# Mutating a nanobody against an Acetobacteraceae toxin

The starting design was a 112-residue nanobody that sat on a mostly helical surface of a toxin from Acetobacteraceae.

Target sequence: MKQLVFSPAAKNDLLNIWDYGADNFGEDAADRYHDEIMDIMERVAAGVYQGRDASHIRAGYLKYNLRREVAFYRESDDRIEVIRILGGAMDHARHL

Starting nanobody: EVQLVESGGGLVQAGGSLRLSCVASGIVSRLLNMAWYRQPPGNERDWVATILLRFLEYADSVKGRFTVSRDNAKNTLYLQMNSLEPEDTATYYCWDERRNIWGQGTLVTVSS

This is the structural model for those sequences.
Amino acid sequence: MKQLVFSPAAKNDLLNIWDYGADNFGEDAADRYHDEIMDIMERVAAGVYQGRDASHIRAGYLKYNLRREVAFYRESDDRIEVIRILGGAMDHARHL
Amino acid sequence: EVQLVESGGGLVQAGGSLRLSCVASGIVSRLLNMAWYRQPPGNERDWVATILLRFLEYADSVKGRFTVSRDNAKNTLYLQMNSLEPEDTATYYCWDERRNIWGQGTLVTVSS
């Protein structure tokens, strides 16, 4: 199982996602979605889920579609590093 | 306005345990990105532990002995300190990074 690591920017993205959920659906819903995102990314790190190539956006990147966002990450021999978690409608190349 | 108040400090023998609390007062959302710092007598303030959403980080000097946790229903951050040593003697502060607000501190004294 590879180590799952989040960049500082990705942690800030998770805070913003939490805030959006809390403002629109309540804090319990925001917590549940955060837990869902974490579970999905842990399964990616375990090799249970596989992301898709995102090299056309940024060389060496992979992506995994979440409910409303896309997680962009890099993979090495021992780790999965989540770089950003961006809204699905965003211009991802501009924000990576 | 948000205010942070630490409590639970005191005098304890080496090898003992204490649980510190940091209560946020005021009308606030949940405490998402919080940290504990400590200032030993005559020294600079040192980072101890951070909790950000579900991410936990600890200074090497406290790993395995200290545990940070959060109770959202009470707007309270905790620091469980086990296996205390005299070097842990310090004033302990909680910090809300998102709001850049510090508590006033609680003194922990660990005797031999």

All structures and binding changes here were computed, and none was measured. Residues are numbered sequentially along each chain, not by an antibody scheme.

In the binder's CDR2, Leu52, Leu53 and Phe55 covered a largely hydrophobic target patch formed by Phe6, Lys11, Leu14, Leu15, Trp18, His34 and Met38. In CDR1, Leu32 lay against target Leu15 and Trp18, while Arg30 reached the target's acidic Glu27, Asp28 and Asp31. Binder Arg54, Glu57 and Arg98 formed salt bridges with target Asp35, Lys11 and Asp19, respectively. Each variant was built on the running best.

## Tyrosine in place of Phe55

Binder Phe55 rested against target Phe6, Lys11, Leu14 and Met38. The takeaway for tyrosine here was that predicted binding deteriorated, so the starting design stayed.

Of those partners, tyrosine kept only Met38. Binder Asn33 and Arg98 picked up target Leu15, but Arg30 and Glu57 each lost a salt bridge. The added hydroxyl probably suited this greasy site poorly.

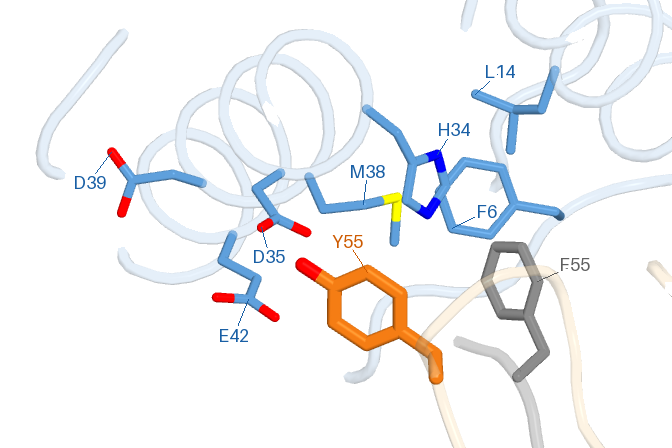
Tyrosine (orange, new) in place of Phe55 (gray, old), with target residues in blue, including Phe6, Leu14 and Met38. In every panel, a dashed line is a polar contact in that particular model; the text goes by what most predictions agree on, which may be fewer bonds.

## Threonine in place of Val28, valine in place of Leu32

In CDR1, Val28 had no stable target contact, while Leu32 touched target Leu15 and Trp18. With threonine and valine in their respective places, predicted binding went up, and both were carried forward.

Thr28 only grazed target Glu27. Val32 kept Trp18, and binder Asn33 now met Leu15. A shorter side chain may have let the loop settle better, though this pair alone could not assign the credit.

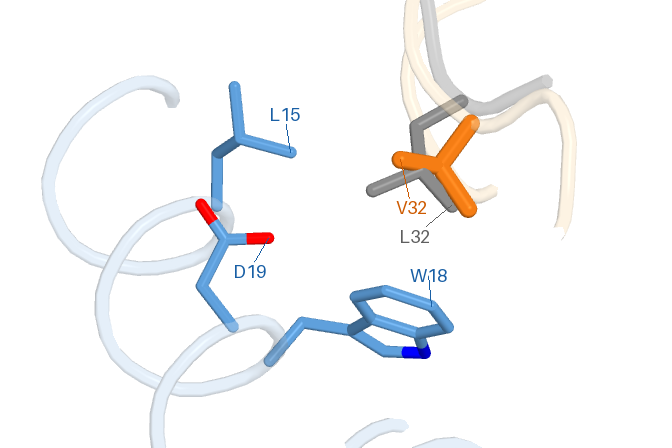
Valine in place of Leu32, beside target Leu15, Trp18 and Asp19.

## Isoleucine in place of Leu53

Binder Leu53 nestled among target Leu14, Leu15, Trp18 and His34. When isoleucine was introduced there, modelled binding was greatly weakened, and leucine stayed.

Isoleucine reached the same residues, while binder Arg30 lost some contacts with target Glu27 and Asp28. The contacts hardly explained so large a drop. Possibly branching next to the backbone gave the side chain an unsuitable shape.

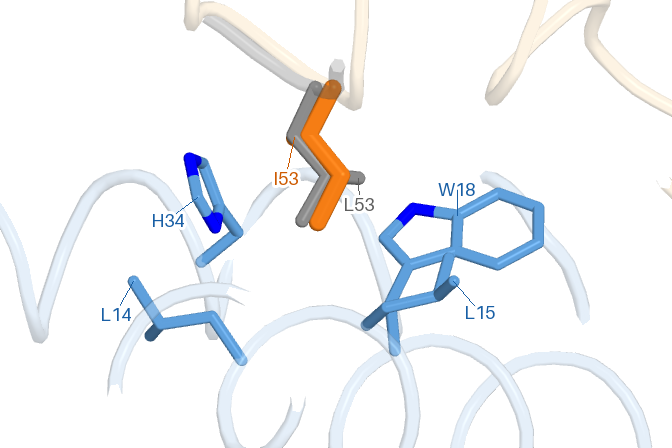
Isoleucine in place of Leu53, among target Leu14, Leu15, Trp18 and His34.

## Methionine in place of both Val32 and Phe55

Binder Val32 touched target Trp18, and Phe55 touched target Phe6, Lys11, Leu14 and Met38. The double methionine mutation was a predicted loss for binding and was dropped.

Met32 kept Trp18, and Met55 kept Phe6 and Met38. Binder Arg30 lost its hydrogen bonds to target Glu27, although new salt bridges formed to target Asp23 and Asp31. Two flexible side chains may have been costly to order, but neither could be blamed individually.

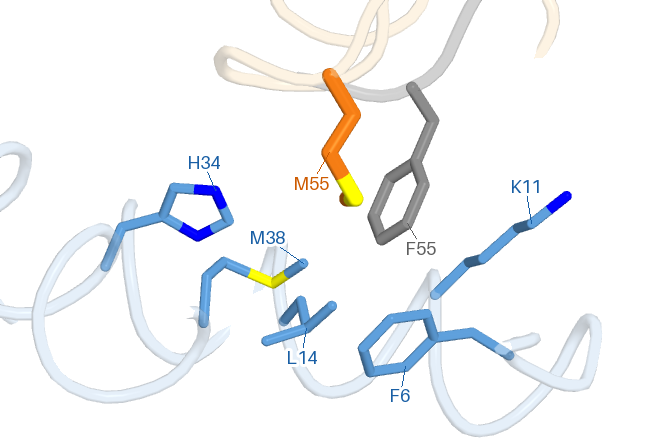
Methionine in place of Phe55, near target Phe6, Leu14 and Met38.

## Arginine in place of Ser29

Arginine replaced the binder's Ser29, a CDR1 residue that only brushed target Glu27. The computed outcome was an improvement in binding, making this the running best.

Arg29 lay against target Trp18 and formed salt bridges with Asp19 and Asp23. Its length and positive charge apparently let it use an aromatic surface and acids beyond serine's reach.

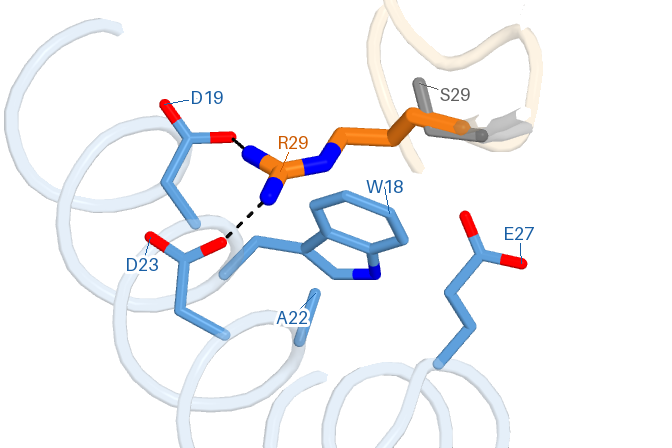
Arginine in place of Ser29, with target Trp18, Asp19 and Asp23.

## Histidine in place of Arg29

The binder's new Arg29 engaged target Trp18, Asp19 and Asp23. Were the binder to take on histidine there, the prediction went, binding would decline. Arginine stayed.

His29 still touched Trp18 and hydrogen-bonded to Asp23, but both salt bridges disappeared. A shorter, mostly neutral side chain was probably a poorer match for these acids.

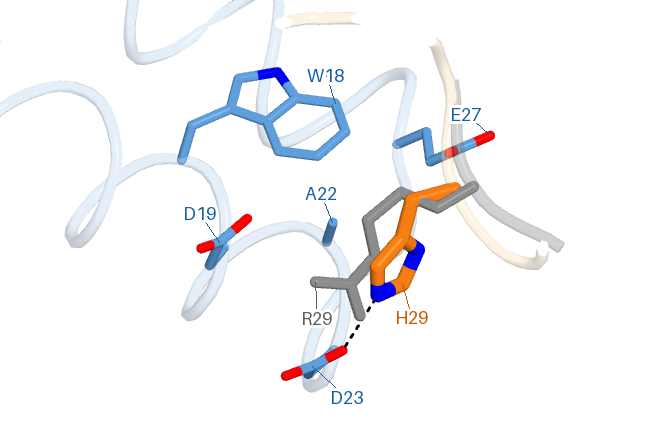
Histidine in place of Arg29, with target Trp18, Asp19 and Asp23.

## Isoleucine in place of Thr28, lysine in place of Val32

Binder Thr28 skimmed target Glu27, and Val32 leaned on target Trp18. For isoleucine and lysine together, the takeaway was that predicted binding deteriorated sharply. Neither was kept.

Ile28 remained peripheral. Lys32 kept Trp18 and paired with target Asp31, but binder Arg29 and Arg30 lost their bridges to target Asp19 and Asp28, respectively. Another long cation may have disturbed the loop, though the mutations were not separated.

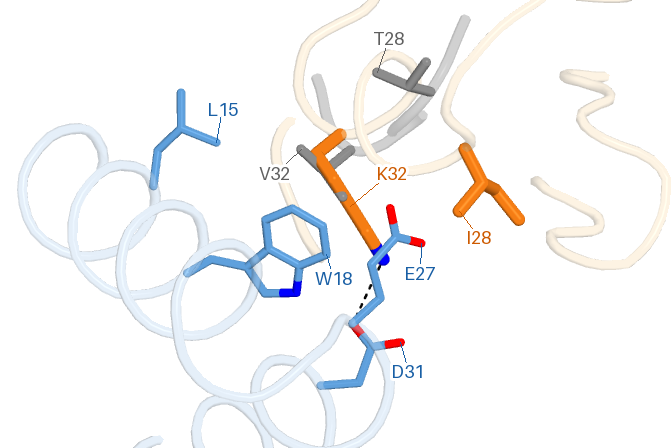
Lysine in place of Val32 and isoleucine in place of Thr28, near target Trp18, Glu27 and Asp31.

## Serine in place of Arg29, leucine in place of Val32

Binder Arg29 bridged to target Asp19 and Asp23 and shared target Trp18 with Val32. With the original serine and leucine restored, modelled binding went down steeply, so the running best stood.

Leu32 regained target Leu15, but Ser29 found no lasting partner, and binder Arg30 lost a backbone hydrogen bond to target Glu27. Removing the Arg29 salt bridges likely accounted for part of the drop.

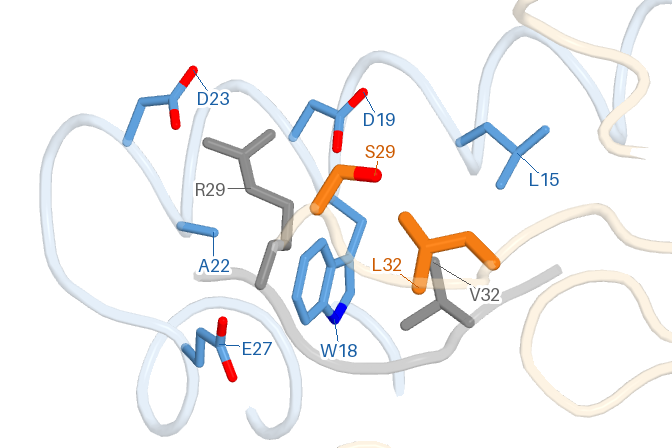
Serine in place of Arg29 and leucine in place of Val32, near target Leu15, Trp18, Asp19 and Asp23.

## Glycine in place of Leu53

Binder Leu53 occupied the space between target Leu14, Leu15, Trp18 and His34. When glycine was introduced, predicted binding was severely weakened, and the variant was discarded.

The complex could not be modelled reliably, leaving no contacts to interpret. Deleting the side chain presumably emptied a hydrophobic site and loosened CDR2.

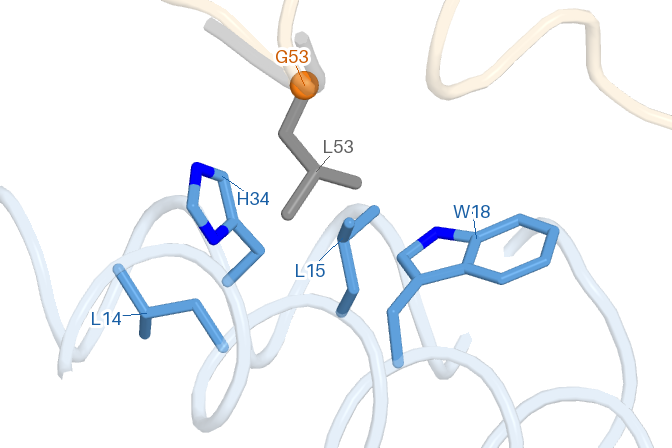
Glycine in place of Leu53, overlaid on the earlier design's pose, with target Leu14, Leu15, Trp18 and His34.

## Tyrosine in place of Leu52

In CDR2, Leu52 lay against target Lys11 and Leu15. Tyrosine there was a loss for computed binding and was not retained.

Tyr52 kept both contacts and added a hydrogen bond to the Lys11 backbone, so the contacts did not explain the decline. The rigid ring may have been awkward to accommodate.

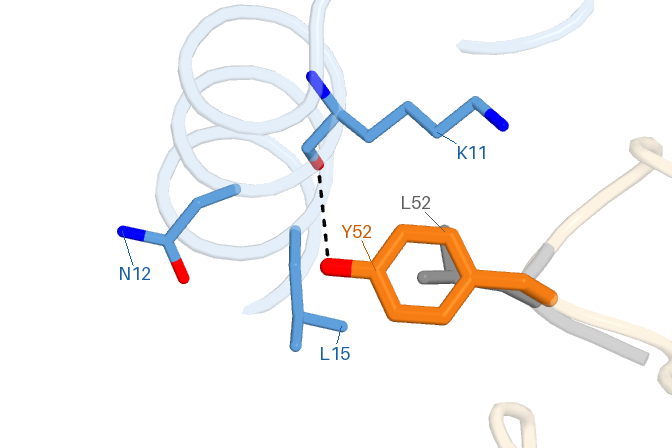
Tyrosine in place of Leu52, beside target Lys11, Asn12 and Leu15.

## Leucine in place of Val32

Leucine alone replaced binder Val32, whose sole partner was target Trp18. The predicted outcome was a decline in binding, and valine stayed.

Leu32 touched target Leu15 as well as Trp18, so wider contact did not mean a better fit. This isolated the preference for valine over leucine, perhaps because a compact side chain sat more comfortably against the tryptophan.

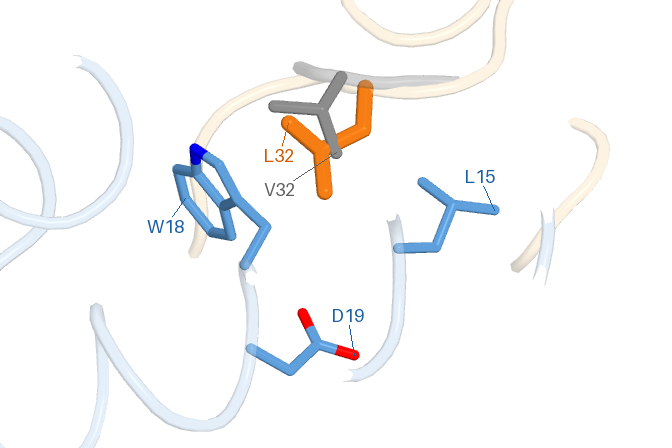
Leucine in place of Val32, beside target Leu15, Trp18 and Asp19.

## Isoleucine in place of Phe55

Binder Phe55 still contacted target Phe6, Lys11, Leu14 and Met38. Were isoleucine to take its place, the expected result would be improved binding. This variant became the running best.

Ile55 kept only Phe6 and Met38. Over in CDR1, Arg29 gained contact with target Ala22 and Glu27, including a salt bridge to the latter. The smaller hydrophobic residue may have allowed the whole nanobody to seat better.

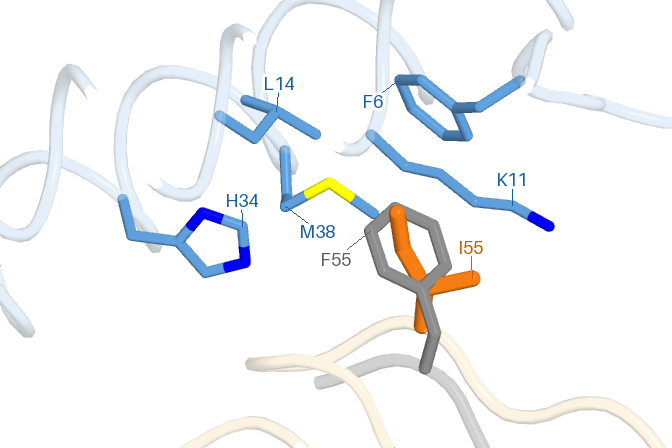
Isoleucine in place of Phe55, near target Phe6, Leu14 and Met38.

## Proline in place of Leu53

In the new running best, Leu53 retained target Leu14, Leu15, Trp18 and His34. The takeaway for proline was a large deterioration in predicted binding, so leucine remained.

Pro53 held only His34, through packing and a backbone hydrogen bond, and binder Arg29 lost its newly gained contacts. Additional contacts from binder Val32 and Arg54 apparently could not offset the missing hydrophobic packing.

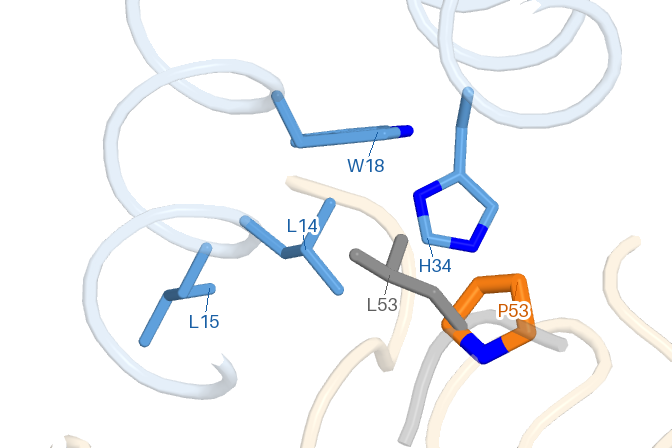
Proline in place of Leu53, with target Leu14, Leu15, Trp18 and His34.

## Serine in place of Leu53

This mutation put serine where binder Leu53 met target Leu14, Leu15, Trp18 and His34. What happened to modelled binding was that it went down, and leucine was kept.

Ser53 touched and hydrogen-bonded to His34 but left the other partners, and binder Arg29 again lost target Ala22 and Glu27. A polar contact seemed a poor trade for filling this site.

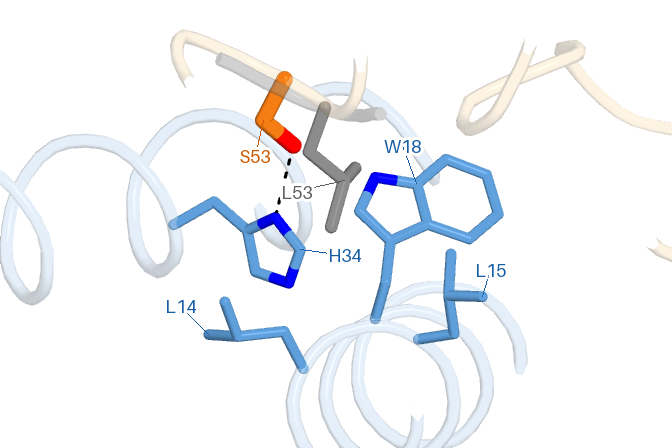
Serine in place of Leu53, with target Leu14, Leu15, Trp18 and His34.

## Threonine in place of Val32

Binder Val32 rested on target Trp18. When threonine was introduced, predicted binding was left essentially unchanged, and the running best kept valine.

Thr32 preserved that contact, and binder Arg98 gained one with target Leu15. Threonine has nearly valine's shape, suggesting that size and branching mattered more here than strict hydrophobicity.

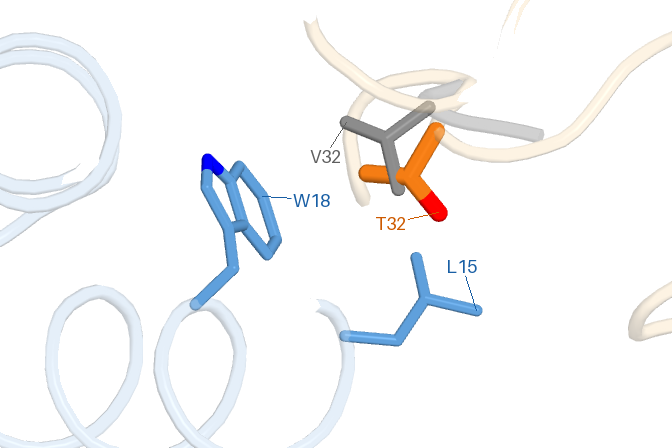
Threonine in place of Val32, beside target Leu15 and Trp18.

## Asparagine in place of Arg98

In CDR3, Arg98 formed a salt bridge with target Asp19. Asparagine there was computed to be binding-neutral and was not adopted.

Asn98 lost the bridge and merely grazed target Leu15. That ion pair may have been dispensable because binder Arg29 also engaged Asp19.

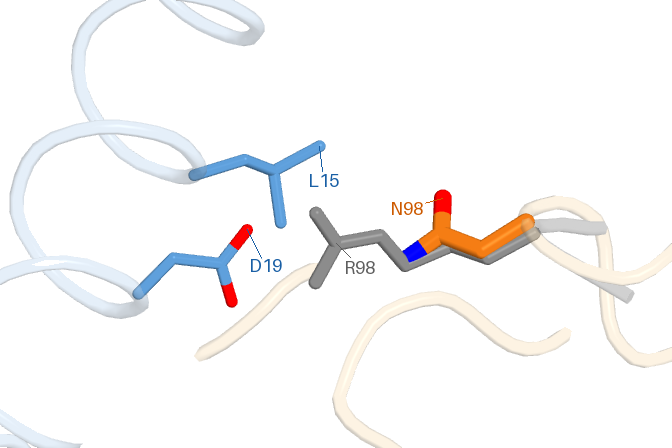
Asparagine in place of Arg98, near target Leu15 and Asp19.

## Tyrosine in place of Val32

Tyrosine replaced binder Val32, which had contacted only target Trp18. The modelled outcome was a decline in binding, so valine stayed.

Tyr32 kept Trp18 and added packing and a hydrogen bond with target Asp31, while binder Arg29 lost target Ala22 and Glu27. The bulky ring probably gained its contacts at the expense of the loop's placement.

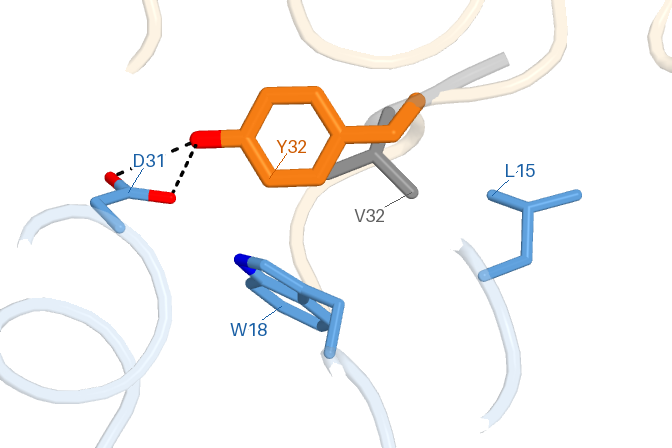
Tyrosine in place of Val32, with target Leu15, Trp18 and Asp31.

## Methionine in place of Leu52

Binder Leu52 touched target Lys11 and Leu15. Were the binder to take on methionine, the predicted result would be no real change in binding. Leucine was retained.

Met52 kept both partners and also reached target Leu14. The position seemed to accept a flexible nonpolar chain more readily than the earlier tyrosine.

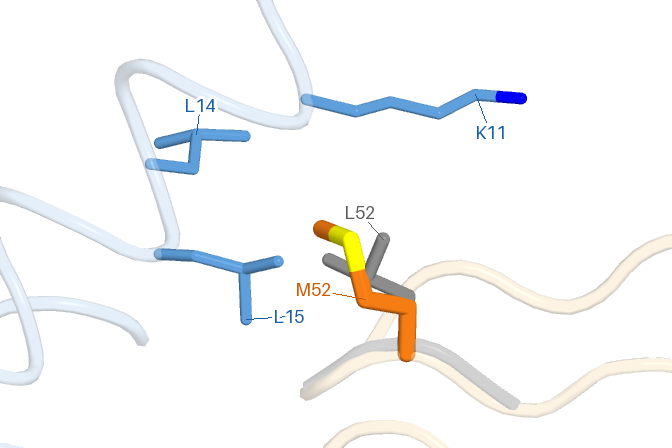
Methionine in place of Leu52, beside target Lys11, Leu14 and Leu15.

## Lysine in place of Arg30

Binder Arg30 lay against target Trp18 and Glu27, hydrogen-bonded with Glu27, and formed salt bridges to Glu27, Asp28 and Asp31. The takeaway for lysine was that predicted binding held steady, and arginine stayed.

Lys30 kept just the Trp18 contact, its backbone hydrogen bond to Glu27 and the Asp31 bridge. The other interactions may have added little, as is common for exposed ion pairs.

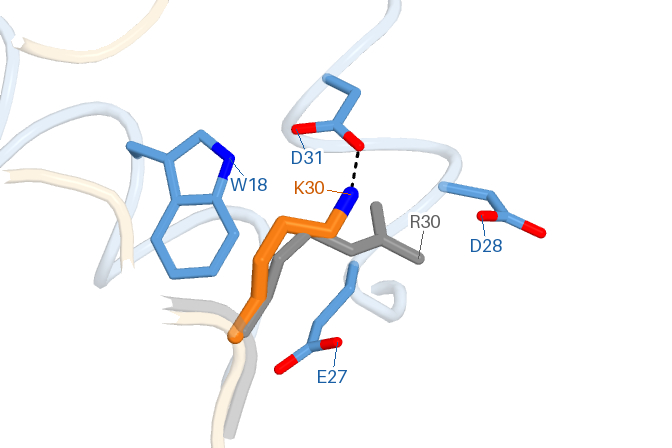
Lysine in place of Arg30, with target Trp18, Glu27, Asp28 and Asp31.

## The resulting design and what the target wants

The overall best carried threonine in place of Val28, arginine in place of Ser29, valine in place of Leu32 and isoleucine in place of Phe55. Its interface was confidently modelled, and its predicted binding was far better than the starting design's.

Final nanobody: EVQLVESGGGLVQAGGSLRLSCVASGITRRLVNMAWYRQPPGNERDWVATILLRILEYADSVKGRFTVSRDNAKNTLYLQMNSLEPEDTATYYCWDERRNIWGQGTLVTVSS

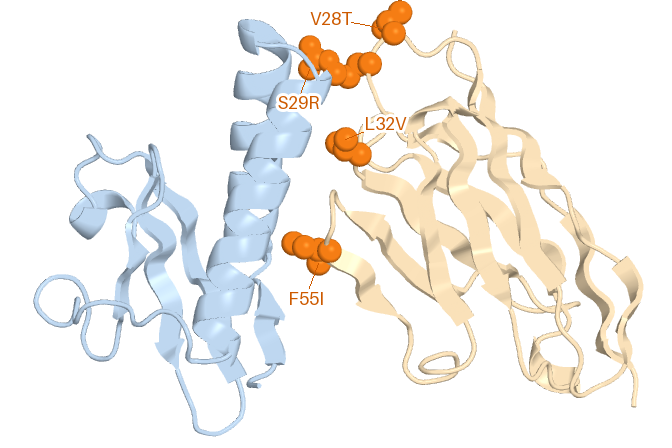
The whole final complex, with the target pale blue, the binder pale orange and side chains that differ from the start as orange spheres.

In CDR2, the predictions favored leucine at position 53, set among target Leu14, Leu15, Trp18 and His34. Every replacement tried there fared worse, even isoleucine. They preferred isoleucine to an aromatic ring at binder position 55, against target Phe6 and Met38, and accepted leucine or methionine at 52. Binder Arg54 ended up bridging target Asp35, Asp39 and Glu42, and Glu57 paired with target Lys11, but neither was tested by mutation.

In CDR1, they favored arginine at 29, spanning target Trp18 and the nearby acids, and a compact valine or threonine at 32. Either arginine or lysine served at 30. The contribution of Thr28 was never isolated, and the CDR3 salt bridge from Arg98 appeared optional.

The predictions argued against disturbing binder Leu53, shortening Arg29, enlarging position 32, or putting tyrosine at 52 or 55. They generally favored side chains that fitted the hydrophobic patch, flanked by positive charges facing the target's acids, over bulkier ones that merely added a contact.